The target is the YdhG-like domain-containing protein from Lactobacillales.

Target sequence: MNTFTEFISAIEDPKHRARVEEVLTWVSETFPQLKTRIAWNQPMFTDHGTFIVGFSISKKHMAFTPEEAGISHFEDDLKAAKIDHTKGIVRMPWDQPFNYELLKQMIEFNIQDKAKIDKFWRPVKRT

Starting nanobody, numbered sequentially: EVQLVESGGGLVQAGGSLRLSCAASGFTFDYYATTWYRQAPGKEREWVAAIIFMGVTKYADSVKGRFTISRDNSKNTVYLQMNSLKPEDTAVYYCNVEILEGEDTTDDYWGQGTQVTVSS

The predicted pose of the binder on its target:
């Protein structure tokens, strides 16, 4: 699997497939500077070689991660909106509207916060 | 230096259980993919199970329902719980860790392996 089109085409449920296509297209159109990558058969968006956001699916939800730092930055907002999340993953149930505003804010945060980061992932130690 | 150490192998009777561990040291990334492979003498190394970022797990058909992969991120350790073992599961088990490093670059690391022997 090498493209977002292939990832989307492999989704069996037509409603899930349509949502995934809508969300991934929305990211590409809203942030045209981001590049796309498939890793471990999962879609990712990058900026100048650094990870910005990645997506996965399950039977119950579409999920995305902005790394743990991205989730921790928005923790109060996530709790106030009662959005299902772990330390590393935000979960968007298929039977609820997708929260584009949250996704937009997390992507914007990572673009800014990682503007000077050359490595794919955030470093654990700052120098 | 990245290092991987497998442990938990041994001799077990058919129907028994073992838990393999793959402990990683020398890196501080929160996101990586870990895959277990196995190799019996005279055979090619074969894929067994994987846990990737976001916690997605995958299994080879030959082990589905018998093996469970899990991860403890606080210890950088991945486990393979092997139940209902069969003589056909006899092999050296290797863990592989993949780390994304650049826009299209992936580095990988291998342990030295741990022997699993299942007697009938």

Every structure and every effect on binding described here comes from computation, not from experiment.

The first mutant, I52N/F53N/T105V, is predicted to bind far worse than the starting design. In the parent, CDR2 residues Ile52 and Phe53 lie against the target's Trp40 and Gln42, and Phe53 also reaches its Met44 and Thr65. Polar asparagines probably suit this largely hydrophobic patch poorly, but the mutant cannot be placed reliably and no swap is isolated.

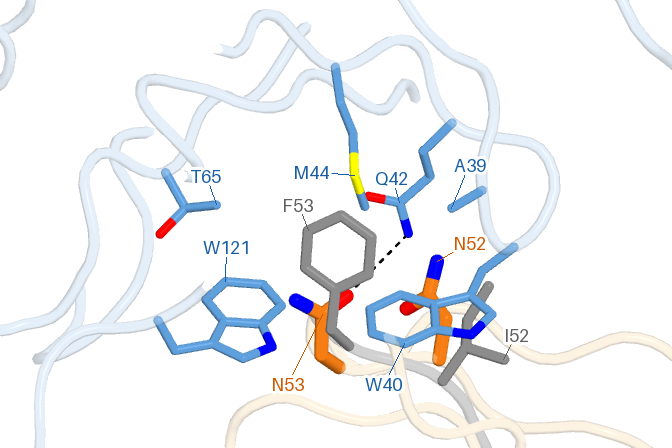
F53N and I52N near target Trp40, Gln42 and Met44, with old side chains gray, new ones orange and target residues blue. Throughout, dashed lines are the polar contacts of just the one model drawn; the description keeps to bonds found in a majority of the models.

A33M/M54W/E98V scores about level with the parent and is not kept. The binder's Met33 and Val98 both rest on target Trp40. Its Trp54 leaves the target strand around Phe55 and Ser56 for Trp40, Gly88 and Trp121, while its Phe53 loses target Met44 and Thr65. Gains and losses may cancel.

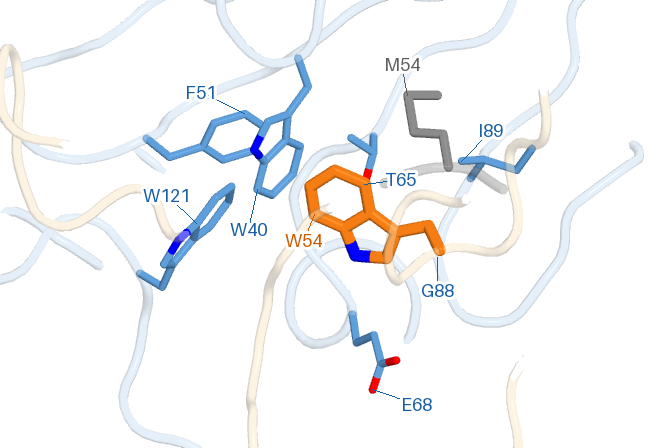
M54W with target Trp40, Thr65, Gly88, Ile89 and Trp121.

T28D, in CDR1, is predicted to bind better and becomes the parent. Threonine only grazes target Val124, whereas aspartate sits against Pro123 and pairs backbone to backbone with Val124. The binder's Phe29 and Tyr31 add backbone hydrogen bonds to target Arg126 and Trp121, suggesting that the whole loop settles better along the target's C-terminal tail.

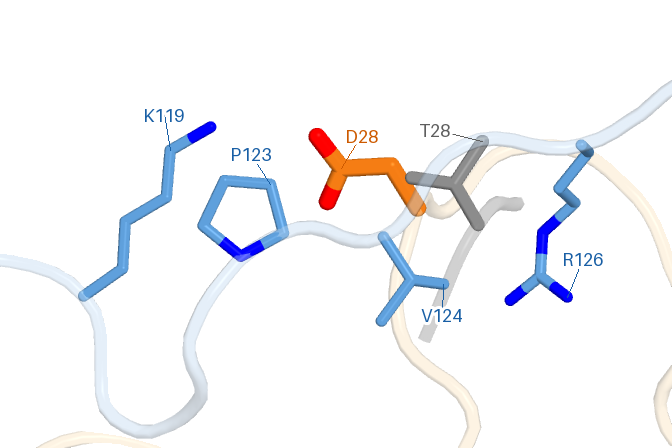
T28D beside target Pro123, Val124 and Arg126.

F53L comes out ahead in the prediction and is carried forward. Leucine keeps the phenylalanine's contacts with target Trp40, Phe51, Thr65 and Trp121 and its backbone hydrogen bond to Gln42. It no longer leans on Gln42 or Met44, and the binder's Ile52 regains contact with Gln42. The smaller, still hydrophobic side chain seems to fit this pocket more comfortably.

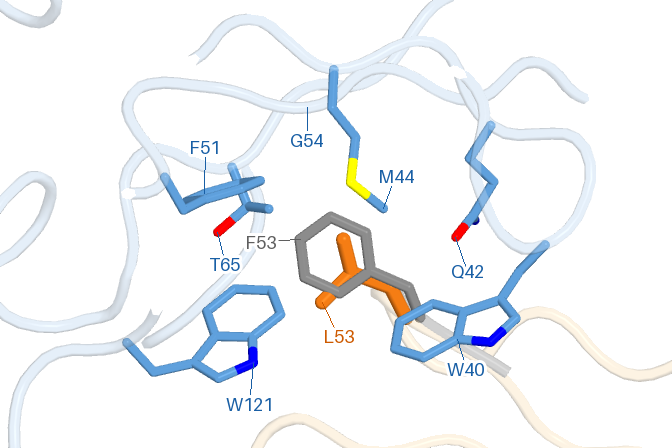
F53L among target Trp40, Gln42, Phe51, Thr65 and Trp121.

D28S is predicted to be harmless but no improvement, so Asp28 stays. Serine gives up the contact with target Pro123 and keeps the backbone bond to Val124. That bond probably matters more here than the negative charge.

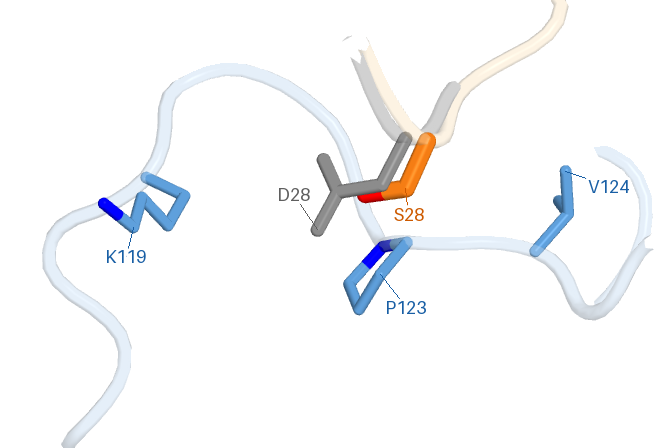
D28S next to target Pro123 and Val124.

For L53F/M54L/G102S, the predicted effect is strongly negative. The binder's Phe53 again reaches target Met44, Leu54 keeps most of the methionine's contacts but not target Ala63, and Ser102 preserves the backbone bond to target Arg37. The binder's Tyr31 loses its backbone bond to target Trp121. Undoing the helpful leucine at 53 is a plausible cause, though the other swaps may contribute.

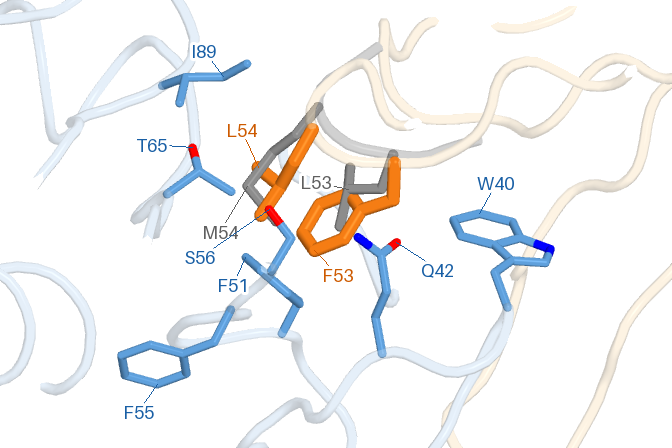
M54L and L53F with target Trp40, Phe51, Phe55, Thr65 and Ile89.

I52F/K58R/E103D scores above the parent and replaces it. Phe52 stays on target Trp40, now aromatic against aromatic, but leaves Gln42. Arg58 has no lasting target contact. In CDR3, the shorter Asp103 keeps the hydrogen bond to target Thr46 and exchanges contacts with Gly49 for a salt bridge to Lys35. Positions 52 and 103 are the likelier contributors, but the credit cannot be divided.

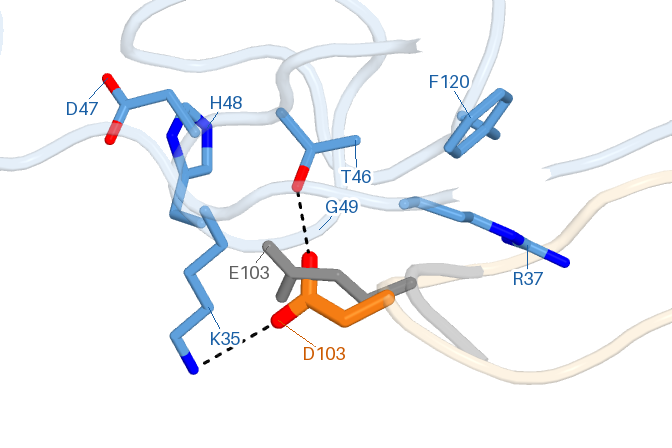
E103D near target Lys35, Thr46 and Gly49.

V56G is predicted to bind much worse. This CDR2 valine only brushes target Gln42 and Ser56, and glycine makes no stable contact, so the contacts explain little. Perhaps glycine loosens the loop that carries the binder's residues 52 to 54.

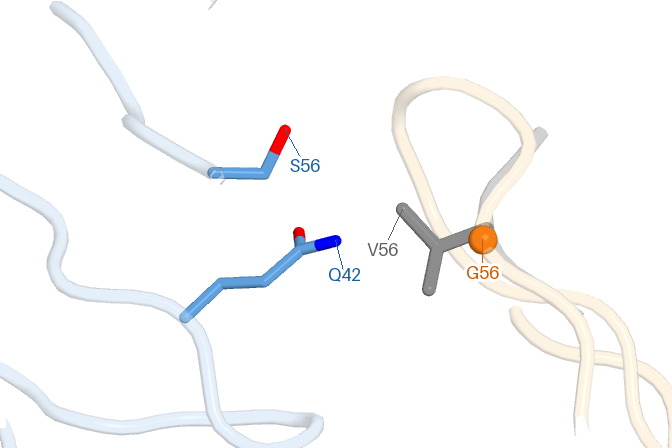
V56G with target Gln42 and Ser56.

Y32K comes out behind in the prediction. Either side chain hardly meets target Trp40, but the surroundings change. CDR1 loses its contact with target Pro123 and backbone bonds to Arg126 and Trp121, while CDR3 gains contacts with Trp121 and Arg37. Tyr32 may help hold CDR1 in shape against the target's tail.

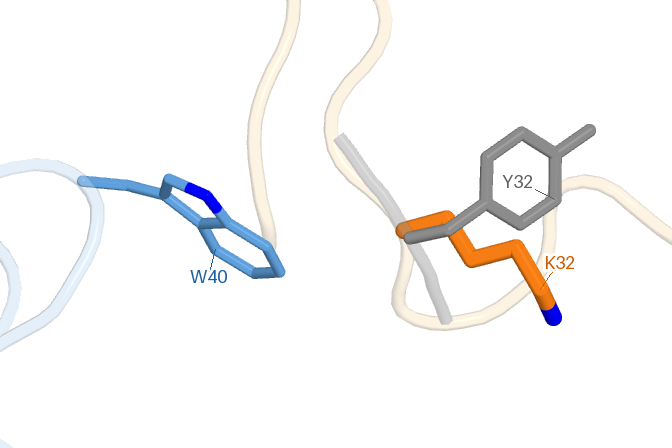
Y32K beside target Trp40.

L53F, now on its own, scores far below the parent. Phenylalanine adds contact with target Gln42 and Met44 but loses the backbone hydrogen bond to Gln42. That bond survived with Phe53 in earlier designs, so the more consistent inference is that the ring is too bulky for the best fit, even though it touches more of the target.

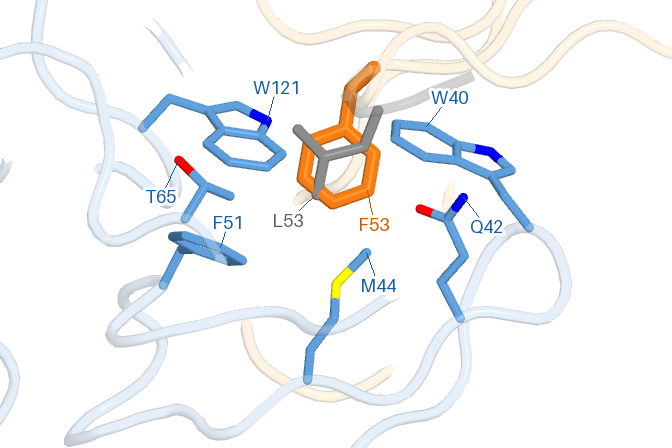
L53F among target Trp40, Gln42, Met44, Phe51 and Trp121.

D103G is predicted to be harmful. Removing the carboxylate removes the salt bridge to target Lys35 and the hydrogen bond to Thr46. Gly103 bonds to target Arg37 through its backbone, but the binder's Gly102 and Thr106 lose their own bonds to that arginine. The acid appears to anchor this stretch of CDR3.

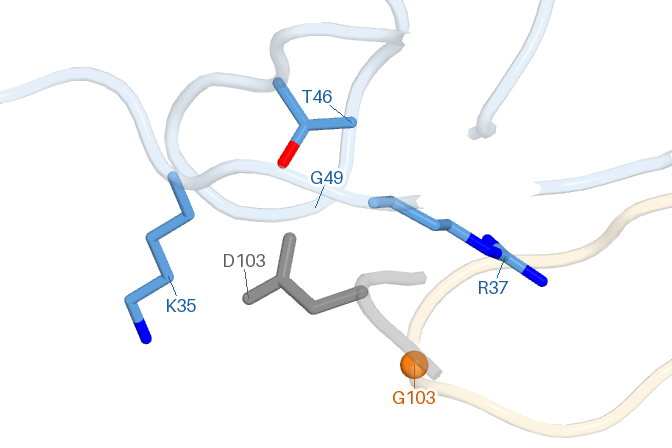
D103G with target Lys35, Arg37 and Thr46.

With D104Y, the mutant is predicted to bind far worse, and no dependable complex emerges. The parent's Asp104 scarcely touches target Arg37, so direct contacts do not account for the drop. A large aromatic ring may disturb CDR3, or the negative charge may be useful near this basic part of the target.

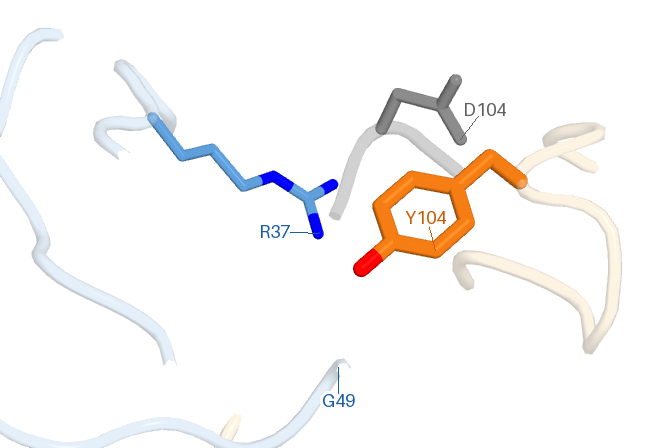
D104Y, laid onto the parent's pose, near target Arg37 and Gly49.

F52I/L53F/D103E falls far behind in the prediction. Ile52 still rests on target Trp40, and Glu103 keeps the salt bridge to Lys35 while trading Thr46 for the backbone of Gly49. Phe53 again lacks the backbone bond to target Gln42. Since L53F alone produces a large drop, this mutant says little about the other two swaps.

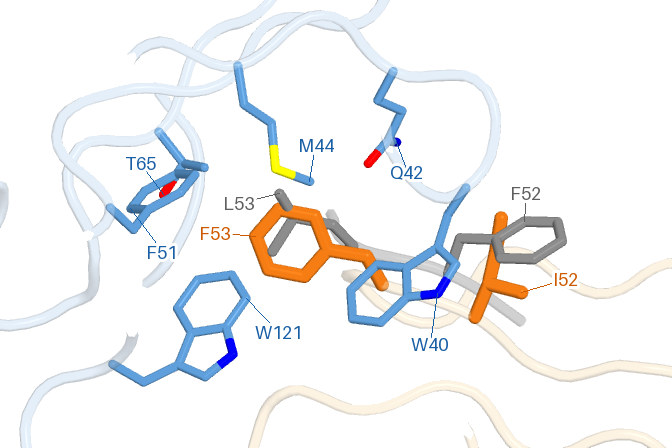
L53F and F52I with target Trp40, Gln42, Met44 and Trp121.

The predicted effect of Y31P/Y32M/G102K is severely negative, and the mutant has no trustworthy placement. The parent's Tyr31 lies against target Glu67 and Trp121 and hydrogen bonds to Glu68 and Trp121, while its Gly102 bonds to Arg37. Proline removes both the aromatic ring and a backbone NH, and lysine brings positive charge near the target's arginine. Either could hurt, as could losing the binder's Tyr32.

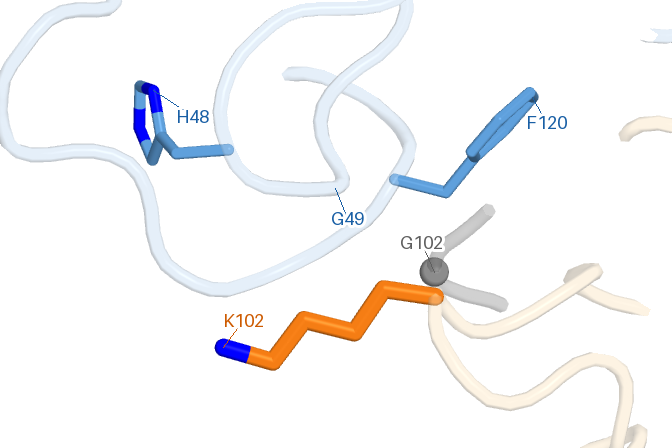
G102K near target His48, Gly49 and Phe120.

L100Y scores far below the parent and also yields no reliable complex. In CDR3, Leu100 nestles among target Arg37, Ala39, Trp40, Met44 and Phe120. This mostly nonpolar site probably lacks room for a longer, rigid ring with a polar tip.

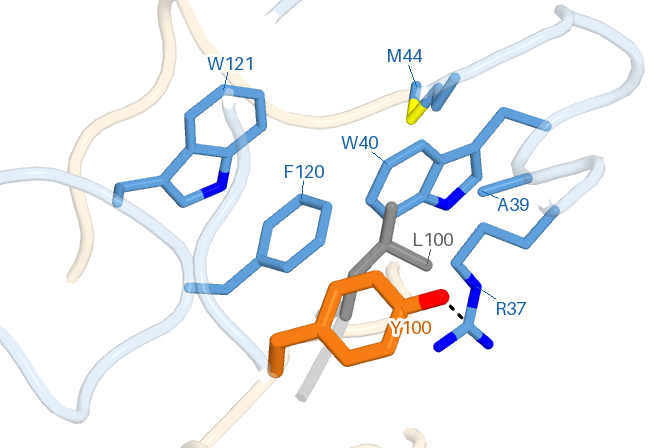
L100Y among target Arg37, Ala39, Trp40, Met44 and Phe120.

The best design carries T28D/I52F/F53L/K58R/E103D. It is predicted to bind far better than the start, and its modelled interface is confident.

Final sequence: EVQLVESGGGLVQAGGSLRLSCAASGFDFDYYATTWYRQAPGKEREWVAAIFLMGVTRYADSVKGRFTISRDNSKNTVYLQMNSLKPEDTAVYYCNVEILEGDDTTDDYWGQGTQVTVSS

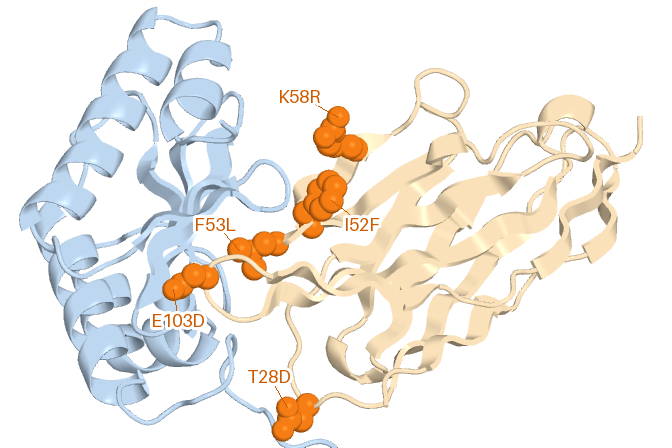
The whole final complex, with the target pale blue, the binder pale orange and side chains that differ from the start as orange spheres.

The predictions favor a binder with a hydrophobic center around the target's Trp40. Leucine is preferred at binder positions 53 and 100, with phenylalanine serving beside them at 52. Met54 covers the target strands at Phe55 and Thr65, although a mutant containing tryptophan there holds level.

On one flank, the predictions favor CDR1 running along the target's tail from Trp121 to Arg126, held largely by backbone hydrogen bonds. Aspartate or serine suits binder position 28, and Tyr31 and Tyr32 are best retained. On the other flank, they favor an acid at binder position 103 facing the target's Lys35 and Thr46, with the neighboring CDR3 residues bonded to its Arg37.

The swaps to avoid are aromatic rings at 53, 100 or 104, glycine at 56 or 103, lysine at 32, and probably polar residues at 52 and 53 together. The binder's Tyr32, Val56 and Asp104 deserve caution: they make little contact with the target, yet the single swap tried at each lowers predicted binding.